The binder covered a patch of barstar from Flavobacterium croceum made up of helical surface, neighbouring strands and both ends of the chain. Barstar is the inhibitor of the ribonuclease barnase.

Target sequence: MNKDTIKQALLLNGAKCNTKQELFSYFASKLDFPDYFGNNWDAFEEIINDISYKNVVIFYNLEQCLPNDTENKTILFDILNQYNQDNKIVFYYLNSAF

Starting antibody Fv: VH: QVQLQQSGAELVKPGASVKLSCKASGYTFTFYHIYWVKQRPGQGLEWIGEIFAWNGFANFNEKFKSKATLTVDKSSSTAYMQLSSLTSEDSAVYYCTRMTSEDYWGQGTLVTVSA VL: DIQMTQSPASLSVSVGETVTITCRASENIDNKLAWYQQKQGKSPQLLVYAASNLADGVPSRFSGSGSGTQYSLKINSLQSEDFGSYYCQHMSLFSVTFGGGTKLEIK

A model of the two together, with the target as the first chain:
């Protein structure tokens, strides 16, 4: 990944996503989810699959995202990985920002 | 108990390739990057690259971009690094590590390149 | 690319002394700096992350400080198990850089 692509990327900070509720609020704000978003995984998946975004998304501080919540973290990554299969948005992931 | 178990020492000839393994256990492998670090005898630490186990996306130190290839096998929770076109400069200990606030390092794999 | 200059390269000290190791970045790294210890024949181990946070299980005689381009690791009242090599490390979004290292030897 080159520096120009990184400069234009949408940055999602995993440290803002300590709980499922915080994650939903954070993504809704950063990706401009519609007002009818129901704050559940099914609604999240439906909206994520419909979004078009021309720039890459860098999701960082993953260690702090849903810490100790393996079940929800797996659901999140399953949804985001499925989204990437259609090449609508490119998610790049980073564990830490030491 | 998180562990990164690396493959055994390698004695190889110049021009050959070698594939090193790093088997993870005790945590959800796909949630984390695995980093690879080189250390020549009596020398410092040098970052080679990183790979995210969920999707296999890798980033490299420019110095190693043509030397190293990183892959993962999610089903076995194992990361791999292949080193190509080996020279004496590649003789080193190679570590895999999960660089997080609770860091974990493999025990290292010694690669010796000798004619 | 960010360069990390670590000093001194080696240091010969006695048990009980206080040691300071420094690391200088070529540009502001915004406290994104870690310190690692490596004992002879062993894997590296994290001591400090985010410039000043002690990793779990690290004795309180270790402390990290600094900001911007200048960072330090301090070891108060050195103990025999503290001899070995020390590395600073900066991590950005897609890059990791280690300092050249400091070998801490018994006097």
């Amino acid at each position: 990944m080159n520096k120009d692509t990184i400069k234009q990327a949408l940055l999602l900070n995993g440290a803002k996503c300590n709980t499922k509720q915080e994650l939903f609020s954070y993504f809704a704000s950063k990706l401009d989810f519609p007002d009818y978003f129901g704050n559940n995984w099914d609604a999240f998946e439906e909206i994520i699959n419909d979004i078009s975004y021309k720039n890459v998304v860098i999701f960082y501080n993953l260690e702090q995202c849903l810490p100790n919540d393996t079940e929800n973290k797996t659901i999140l990554f399953d949804i985001l990985n499925q989204y990437n299969q259609d090449n609508k948005i490119v998610f790049y992931y980073l564990n830490s920002a030491f | 108990q998180v562990q990164l178990q690396q493959s055994g020492a390698e004695l190889v000839k110049p021009g050959a390739s070698v594939k090193l393994s790093c088997k993870a256990s005790g945590y959800t492998f796909t949630f984390y990057h695995i980093y690879w670090v080189k250390q020549r005898p009596g020398q410092g630490l040098e970052w080679i690259g990183e790979i995210f186990a969920w999707n296999g996306f890798a980033n490299f130190n420019e110095k190693f971009k043509s030397k190293a290839t990183l892959t993962v096998d999610k089903s076995s929770s194992t990361a791999y690094m292949q080193l190509s076109s080996l020279t004496s400069e590649d003789s080193a200990v190679y570590y895999c590590t999960r660089m997080t606030s609770e860091d974990y390092w493999g025990q290292g794999t010694l690669v010796t390149v000798s004619a | 690319d960010i360069q990390m200059t670590q000093s001194p390269a080696s240091l010969s000290v006695s048990v009980g002394e206080t040691v300071t190791i420094t690391c200088r970045a070529s540009e502001n790294i915004d406290n994104k700096l870690a310190w690692y210890q490596q004992k002879q024949g062993k894997s590296p181990q994290l001591l400090v992350y985010a410039a000043s946070n002690l990793a779990d299980g690290v004795p309180s005689r270790f402390s990290g400080s600094g900001s911007g381009t200048q960072y330090s690791l301090k070891i108060n009242s050195l103990q025999s198990e503290d001899f070995g090599s020390y590395y600073c490390q900066h991590m950005s979004l897609f890059s990791v850089t280690f300092g050249g290292g400091t070998k801490l030897e018994i006097k």

All structures and outcomes here came from computer prediction, and none from an experiment. Numbering runs sequentially along each chain, not by an antibody scheme. Binder residues are marked VH or VL, and unmarked residues belong to the target. Each trial was built on and compared with the parent sequence, meaning the best design up to that point.

Trial 1 made the edits VH H33F/S101H. VH His33 had hydrogen-bonded to Tyr93 and Asn95, and VH Ser101 to Glu63. The pair was predicted to be deleterious. VH Phe33 only rested against Tyr93 and VH His101 grazed Ala97, while VH Tyr32 picked up Glu63. The lost hydrogen bonds probably outweighed the new packing.

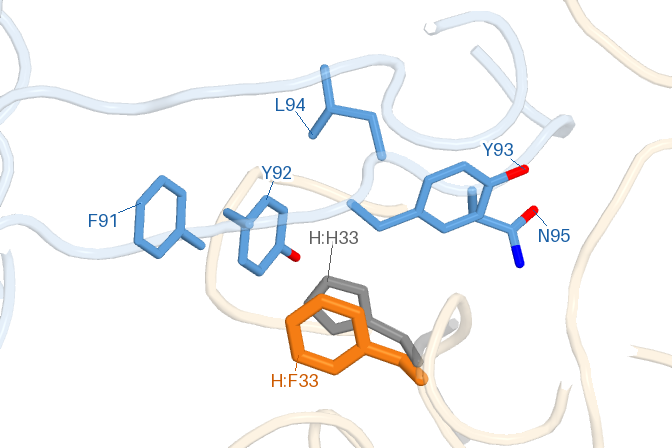
VH H33F beside target residues Phe91 to Asn95, with the old side chain gray, the new one orange and the target blue. Each close-up shows one of several predicted models, with close polar atoms joined by dashes; the description keeps to bonds found in a majority of the models.

Trial 2 combined VH H33A with VL K32E, replacing the same histidine and a lysine that lay against Phe98. This variant was expected to be a much weaker binder. It could not be placed reliably on the target, so its contacts were unknown, although alanine has no side-chain group for hydrogen bonding.

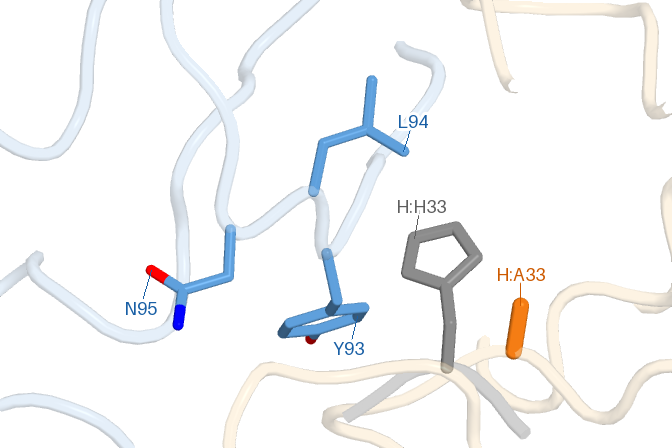
VH H33A with target residues Tyr93, Leu94 and Asn95.

In trial 3, VH F31M/N59S, the original VH Phe31 sat against Thr70, Lys73, Thr74 and Phe77 and bonded through its backbone to Asn95, whereas VH Asn59 hardly reached Met1. Weaker binding was predicted. VH Met31 lost Thr70 and the backbone bond, and VH Ser59 made no lasting contact. A flexible chain may have covered this helix less well than a ring.

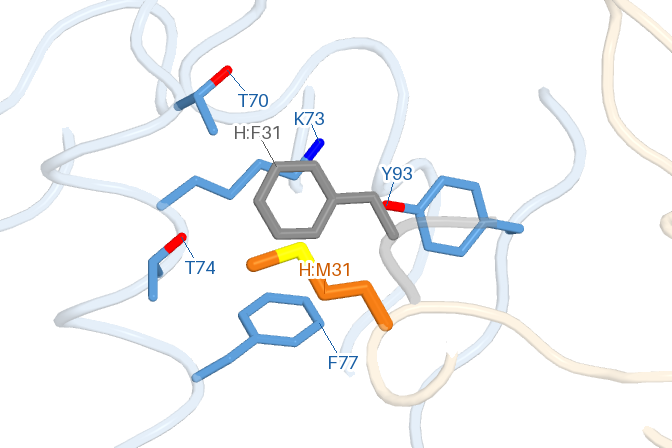
VH F31M with target residues Thr70, Lys73, Thr74 and Phe77.

Trial 4 tested VH F52L/T100L. VH Phe52 had nestled among Leu62, Phe77 and Tyr93, and VH Thr100 against Glu63. The edits were predicted to be deleterious. The binder shifted, with VH Leu100 reaching Ser96 as well as Glu63 but VH Leu52 missing Phe77. Leucine may have underfilled that hydrophobic cluster.

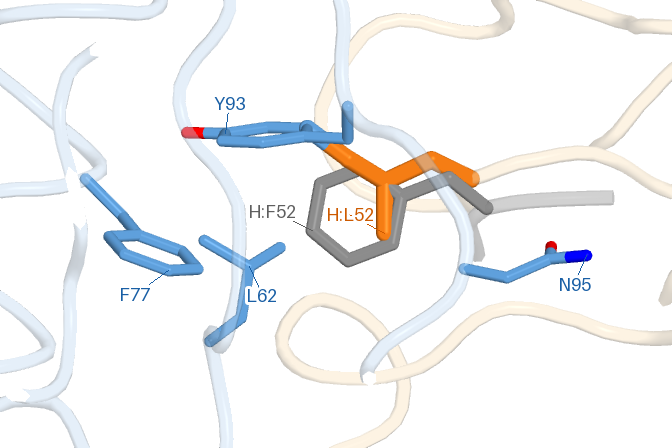
VH F52L with target residues Leu62, Phe77 and Tyr93.

Trial 5, VH F52L/T100E, replaced the same two residues. A much weaker binder was expected, and no dependable complex emerged. Only VH position 100 differed from trial 4, so glutamate was less well tolerated there than leucine, plausibly because Glu63 repelled it.

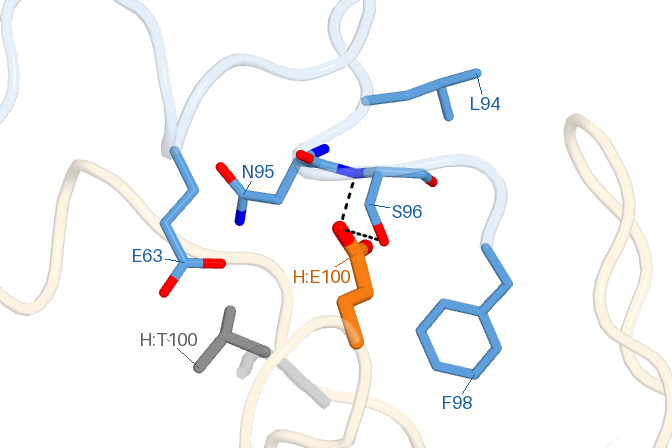
VH T100E with target residues Glu63, Asn95 and Ser96.

Trial 6 introduced VH T28F/N55L. VH Thr28 had only brushed Thr70, as VH Asn55 had Phe91 and Tyr93. The combination was predicted to be strongly deleterious. The binder's placement became uncertain, and the faint original contacts did not explain so large a loss.

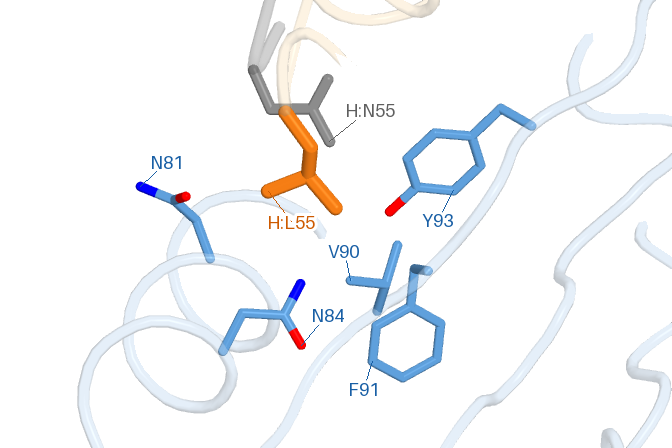
VH N55L with target residues Asn81, Phe91 and Tyr93.

Trial 7 paired VH F31T with VL Q89F. The VH phenylalanine had covered the helix from Thr70 to Phe77, and the VL glutamine had just reached Phe98. Binding was expected to be far weaker. There was no trustworthy structure to inspect, but threonine was probably too small to replace the ring, and the VL edit may have added to the cost.

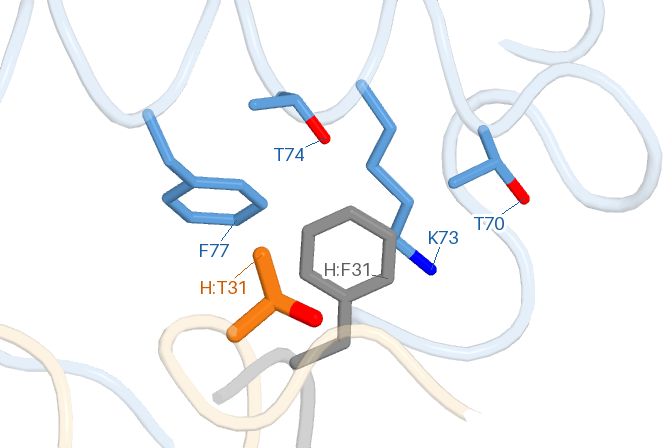
VH F31T with target residues Thr70, Lys73, Thr74 and Phe77.

Trial 8 brought together VH W54F and VL L93F. VH Trp54 had lain against Phe77, Asp78 and Asn81, and VL Leu93 against Ile6, Ile58 and Leu94. The variant was expected to be a stronger binder and became the parent sequence. VH Phe54 kept the tryptophan's partners, while VL Phe93 added Leu11, Tyr60 and Tyr92, although VH Phe57 let go of Tyr92. Fuller coverage of the hydrophobic strands was a likely reason, but neither edit was tested alone.

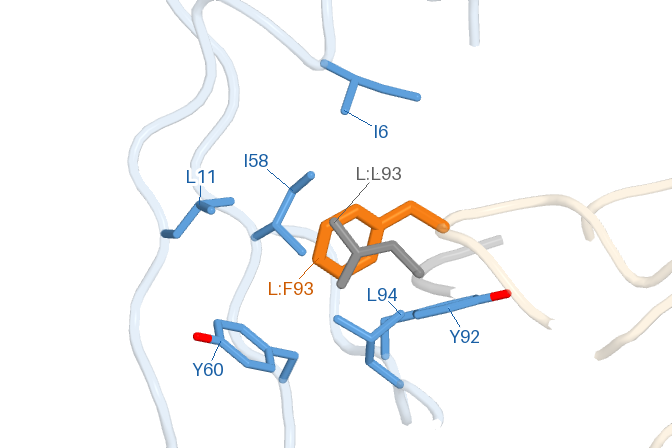
VL L93F with target residues Ile6, Leu11, Ile58, Tyr60, Tyr92 and Leu94.

Trial 9 was VH Y35H/N55S. In the new parent sequence, VH Tyr35 skimmed Tyr92 and Tyr93, and VH Asn55 hydrogen-bonded to Asn81. The pair was predicted to be deleterious. VH His35 had no stable partner and VH Ser55 scarcely met Asn81, perhaps being too short to keep the bond. VH Ser101 also lost Glu63, and VL Phe93 lost Leu11.

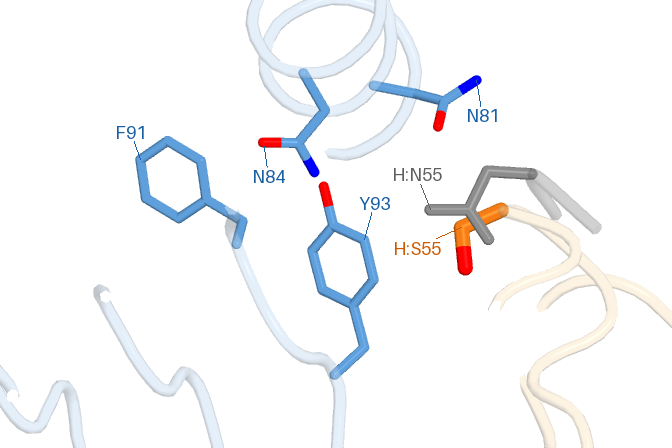
VH N55S with target residues Asn81, Asn84, Phe91 and Tyr93.

Trial 10, VH F31N/T100P, replaced the ring on the Thr70 to Phe77 helix and a threonine that now touched Glu63 and Tyr93. The prediction was for a much weaker binder. Both new residues made only glancing contacts, and the binder moved, drawing VH Phe54 off Asp78 and Asn81. Either the missing ring or proline's constraint on its loop could have been responsible.

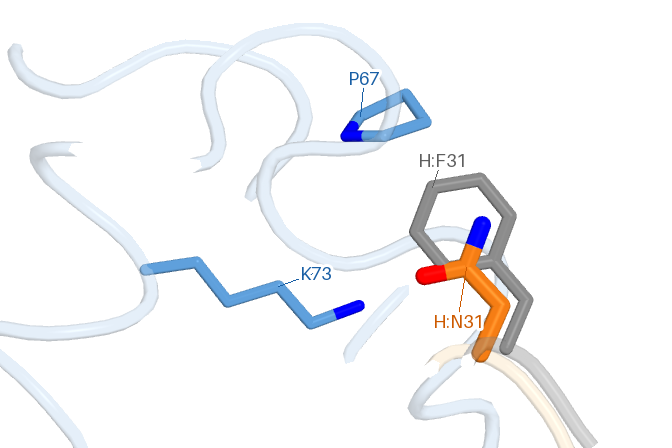
VH F31N near target residues Pro67 and Lys73, with the old binder laid onto the new pose.

Trial 11 tested VH H33N/N59F. In the parent sequence, VH His33 now bonded to the Phe91 backbone and leaned on Tyr92 and Tyr93, while VH Asn59 had no consistent contact. The edits were predicted to be beneficial, and both were carried forward. VH Asn33 hydrogen-bonded to the Tyr93 backbone and to Asn95, and VH Phe59 covered Met1 and Tyr92. VH Phe31 regained its backbone bond to Asn95 and VH Phe57 returned to Tyr92, though VH Ser101 lost Glu63. A compact amide seemed to suit the exposed backbone, and the added ring may also have helped.

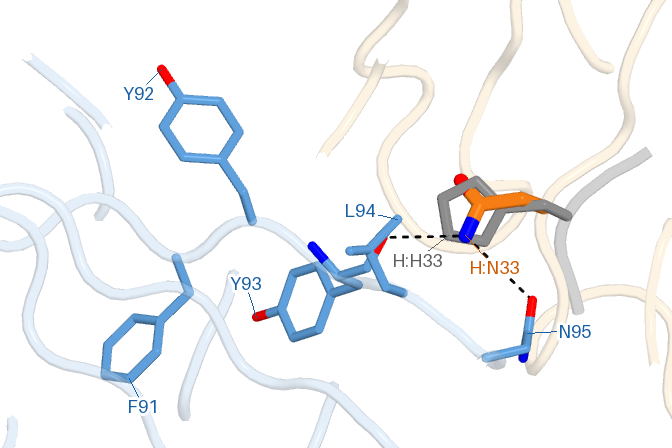
VH H33N with target residues Phe91 to Asn95.

Trial 12 made the edits VH F54V/F57Y. VH Phe54 had contacted Phe77, Asp78 and Asn81, and VH Phe57 had contacted Asn84 and Tyr92. This design was expected to be a far weaker binder and had no reliable placement. Valine may have been too short to span the helix, though an effect of the added hydroxyl could not be excluded.

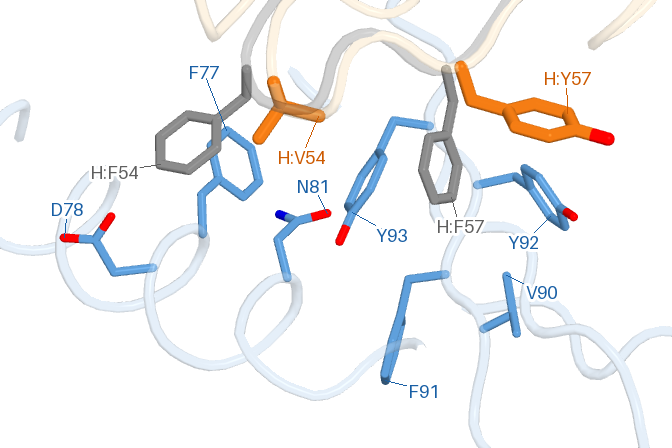
VH F54V/F57Y laid onto the earlier design's pose, near target residues Phe77, Asp78, Asn81 and Tyr92.

Trial 13 joined VH F54N to VL E27R, exchanging the ring beside Phe77 and a glutamate that formed a salt bridge with Lys3. The effect was predicted to be strongly deleterious. In a shifted complex, VH Asn54 only grazed Asn81, Asn84 and Phe91, and VL Arg27 found no steady partner. Lost packing and a positive charge near Lys3 were both plausible causes.

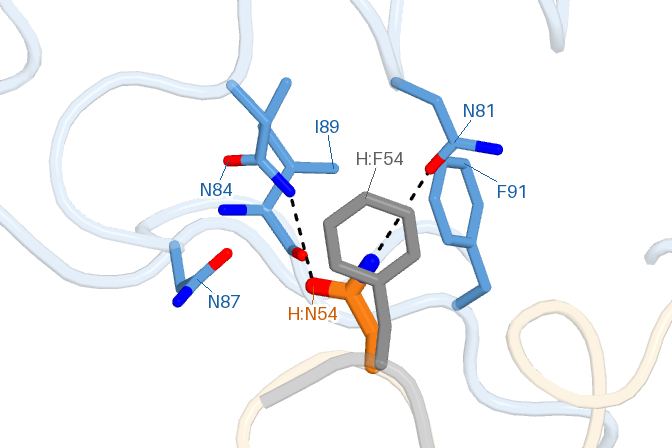
VH F54N near target residues Asn81, Asn84 and Phe91, with the old binder laid onto the new pose.

In trial 14, VH F54L/F59Y, the first ring had touched Phe77, Asp78 and Asn81, and the second Met1 and Tyr92. Much weaker binding was expected. VH Leu54 traded Asp78 for Phe91, and VH Tyr59 traded Tyr92 for Val90. The binder shifted, and VH Phe31 and VH Tyr32 both lost Asn95, suggesting that even these conservative edits disturbed the wider fit.

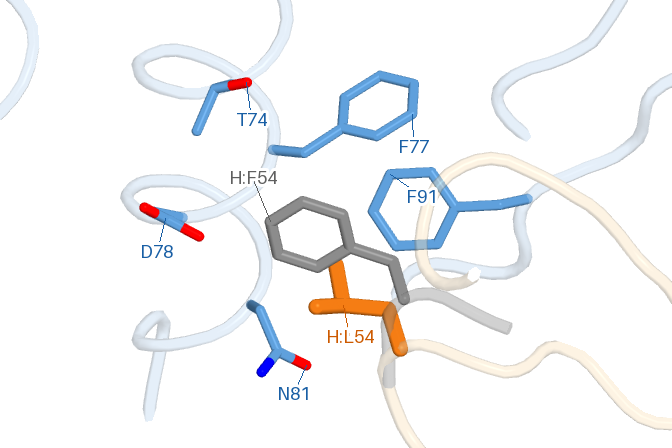
VH F54L with target residues Phe77, Asp78, Asn81 and Phe91.

Trial 15 combined VH N33P with VL K32Y. The asparagine had bonded to Tyr93 and Asn95, and the lysine had rested on Phe98. Together the edits were predicted to be highly deleterious. VL Tyr32 spread over Ser96, Ala97 and Phe98, but VH Pro33 made no hydrogen bonds, and the repositioned VH Phe31 lost Thr70, Lys73 and Asn95. Proline lacks both a backbone NH and a polar side chain, which probably mattered more than the added packing.

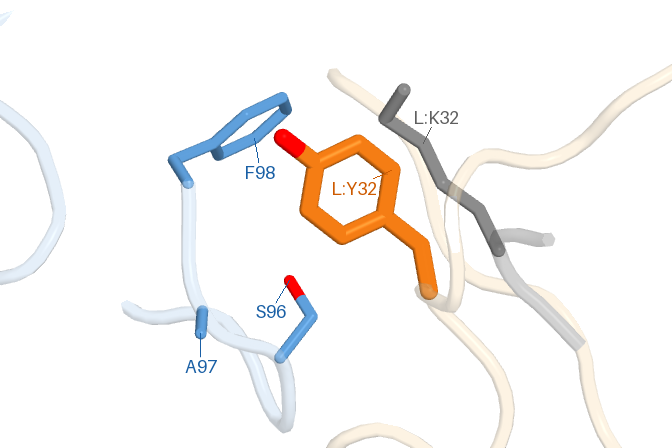
VL K32Y with target residues Ser96, Ala97 and Phe98.

Trial 16 introduced VL M91Q/S92Y. VL Met91 had only brushed Ser96, and VL Ser92 had no regular contact. The variant was expected to be a stronger binder and became the parent sequence. VL Tyr92 settled against Ile6, VL Gln91 lightly touched Leu94 and Phe98, and VL Phe93 gave up Tyr60. Burying more of Ile6 was a reasonable explanation, though the two edits were not separated.

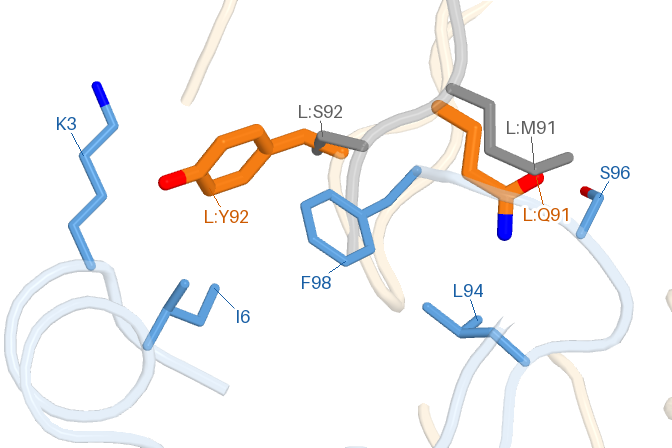
VL M91Q/S92Y with target residues Ile6, Leu94, Ser96 and Phe98.

Trial 17 tested VH Y32P/F59Y. VH Tyr32 had lain against Glu63 and Asn95, and VH Phe59 against Met1 and Tyr92. The pair was predicted to be strongly deleterious. VH Pro32 held no contact, VH Tyr59 hardly reached Phe91, and VH Phe57 lost Tyr92. Proline may have distorted its loop, and, as in trial 14, the added hydroxyl may have fitted poorly beside Tyr92.

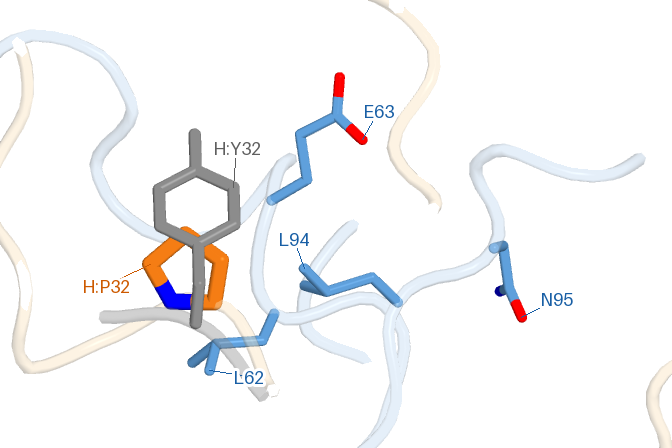
VH Y32P with target residues Leu62, Glu63, Leu94 and Asn95.

The best design overall came from trial 16. It carried VH H33N/W54F/N59F and VL M91Q/S92Y/L93F, had a confidently modelled interface, and was expected to be a much stronger binder than the starting Fv.

Final sequence: VH: QVQLQQSGAELVKPGASVKLSCKASGYTFTFYNIYWVKQRPGQGLEWIGEIFAFNGFAFFNEKFKSKATLTVDKSSSTAYMQLSSLTSEDSAVYYCTRMTSEDYWGQGTLVTVSA VL: DIQMTQSPASLSVSVGETVTITCRASENIDNKLAWYQQKQGKSPQLLVYAASNLADGVPSRFSGSGSGTQYSLKINSLQSEDFGSYYCQHQYFFSVTFGGGTKLEIK

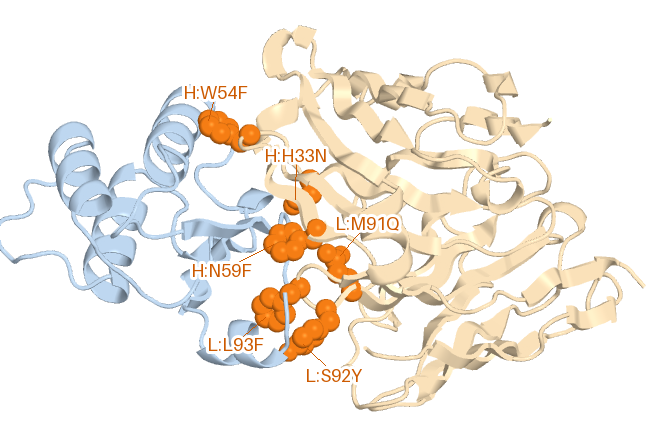
The whole final complex, with the target pale blue, the binder pale orange and the side chains that differ from the start as orange spheres.

Against this target, the predictions favored aromatic packing around a few well-placed hydrogen bonds, although paired edits left the preferences at single positions as inferences. The helical surface was best served by phenylalanine at VH 31, 52 and 54, all converging on Phe77. The strands and N-terminal region suited phenylalanine at VH 57 and 59 near Tyr92, and VL Tyr92, VL Phe93 and VL Phe94 across Met1, Ile6, Leu11, Ile58 and Leu94. The favored polar contacts ran from VH Asn33 to the Tyr93 backbone and Asn95, from VH Asn55 to Asn81, and from VL Glu27 to Lys3.

The predictions disfavored designs with non-aromatic residues at VH 31, 52 or 54, a side chain unable to hydrogen-bond at VH 33, or tyrosine at VH 59. They also went against proline at VH 32, 33 or 100, and against like charges placed near Glu63 or Lys3.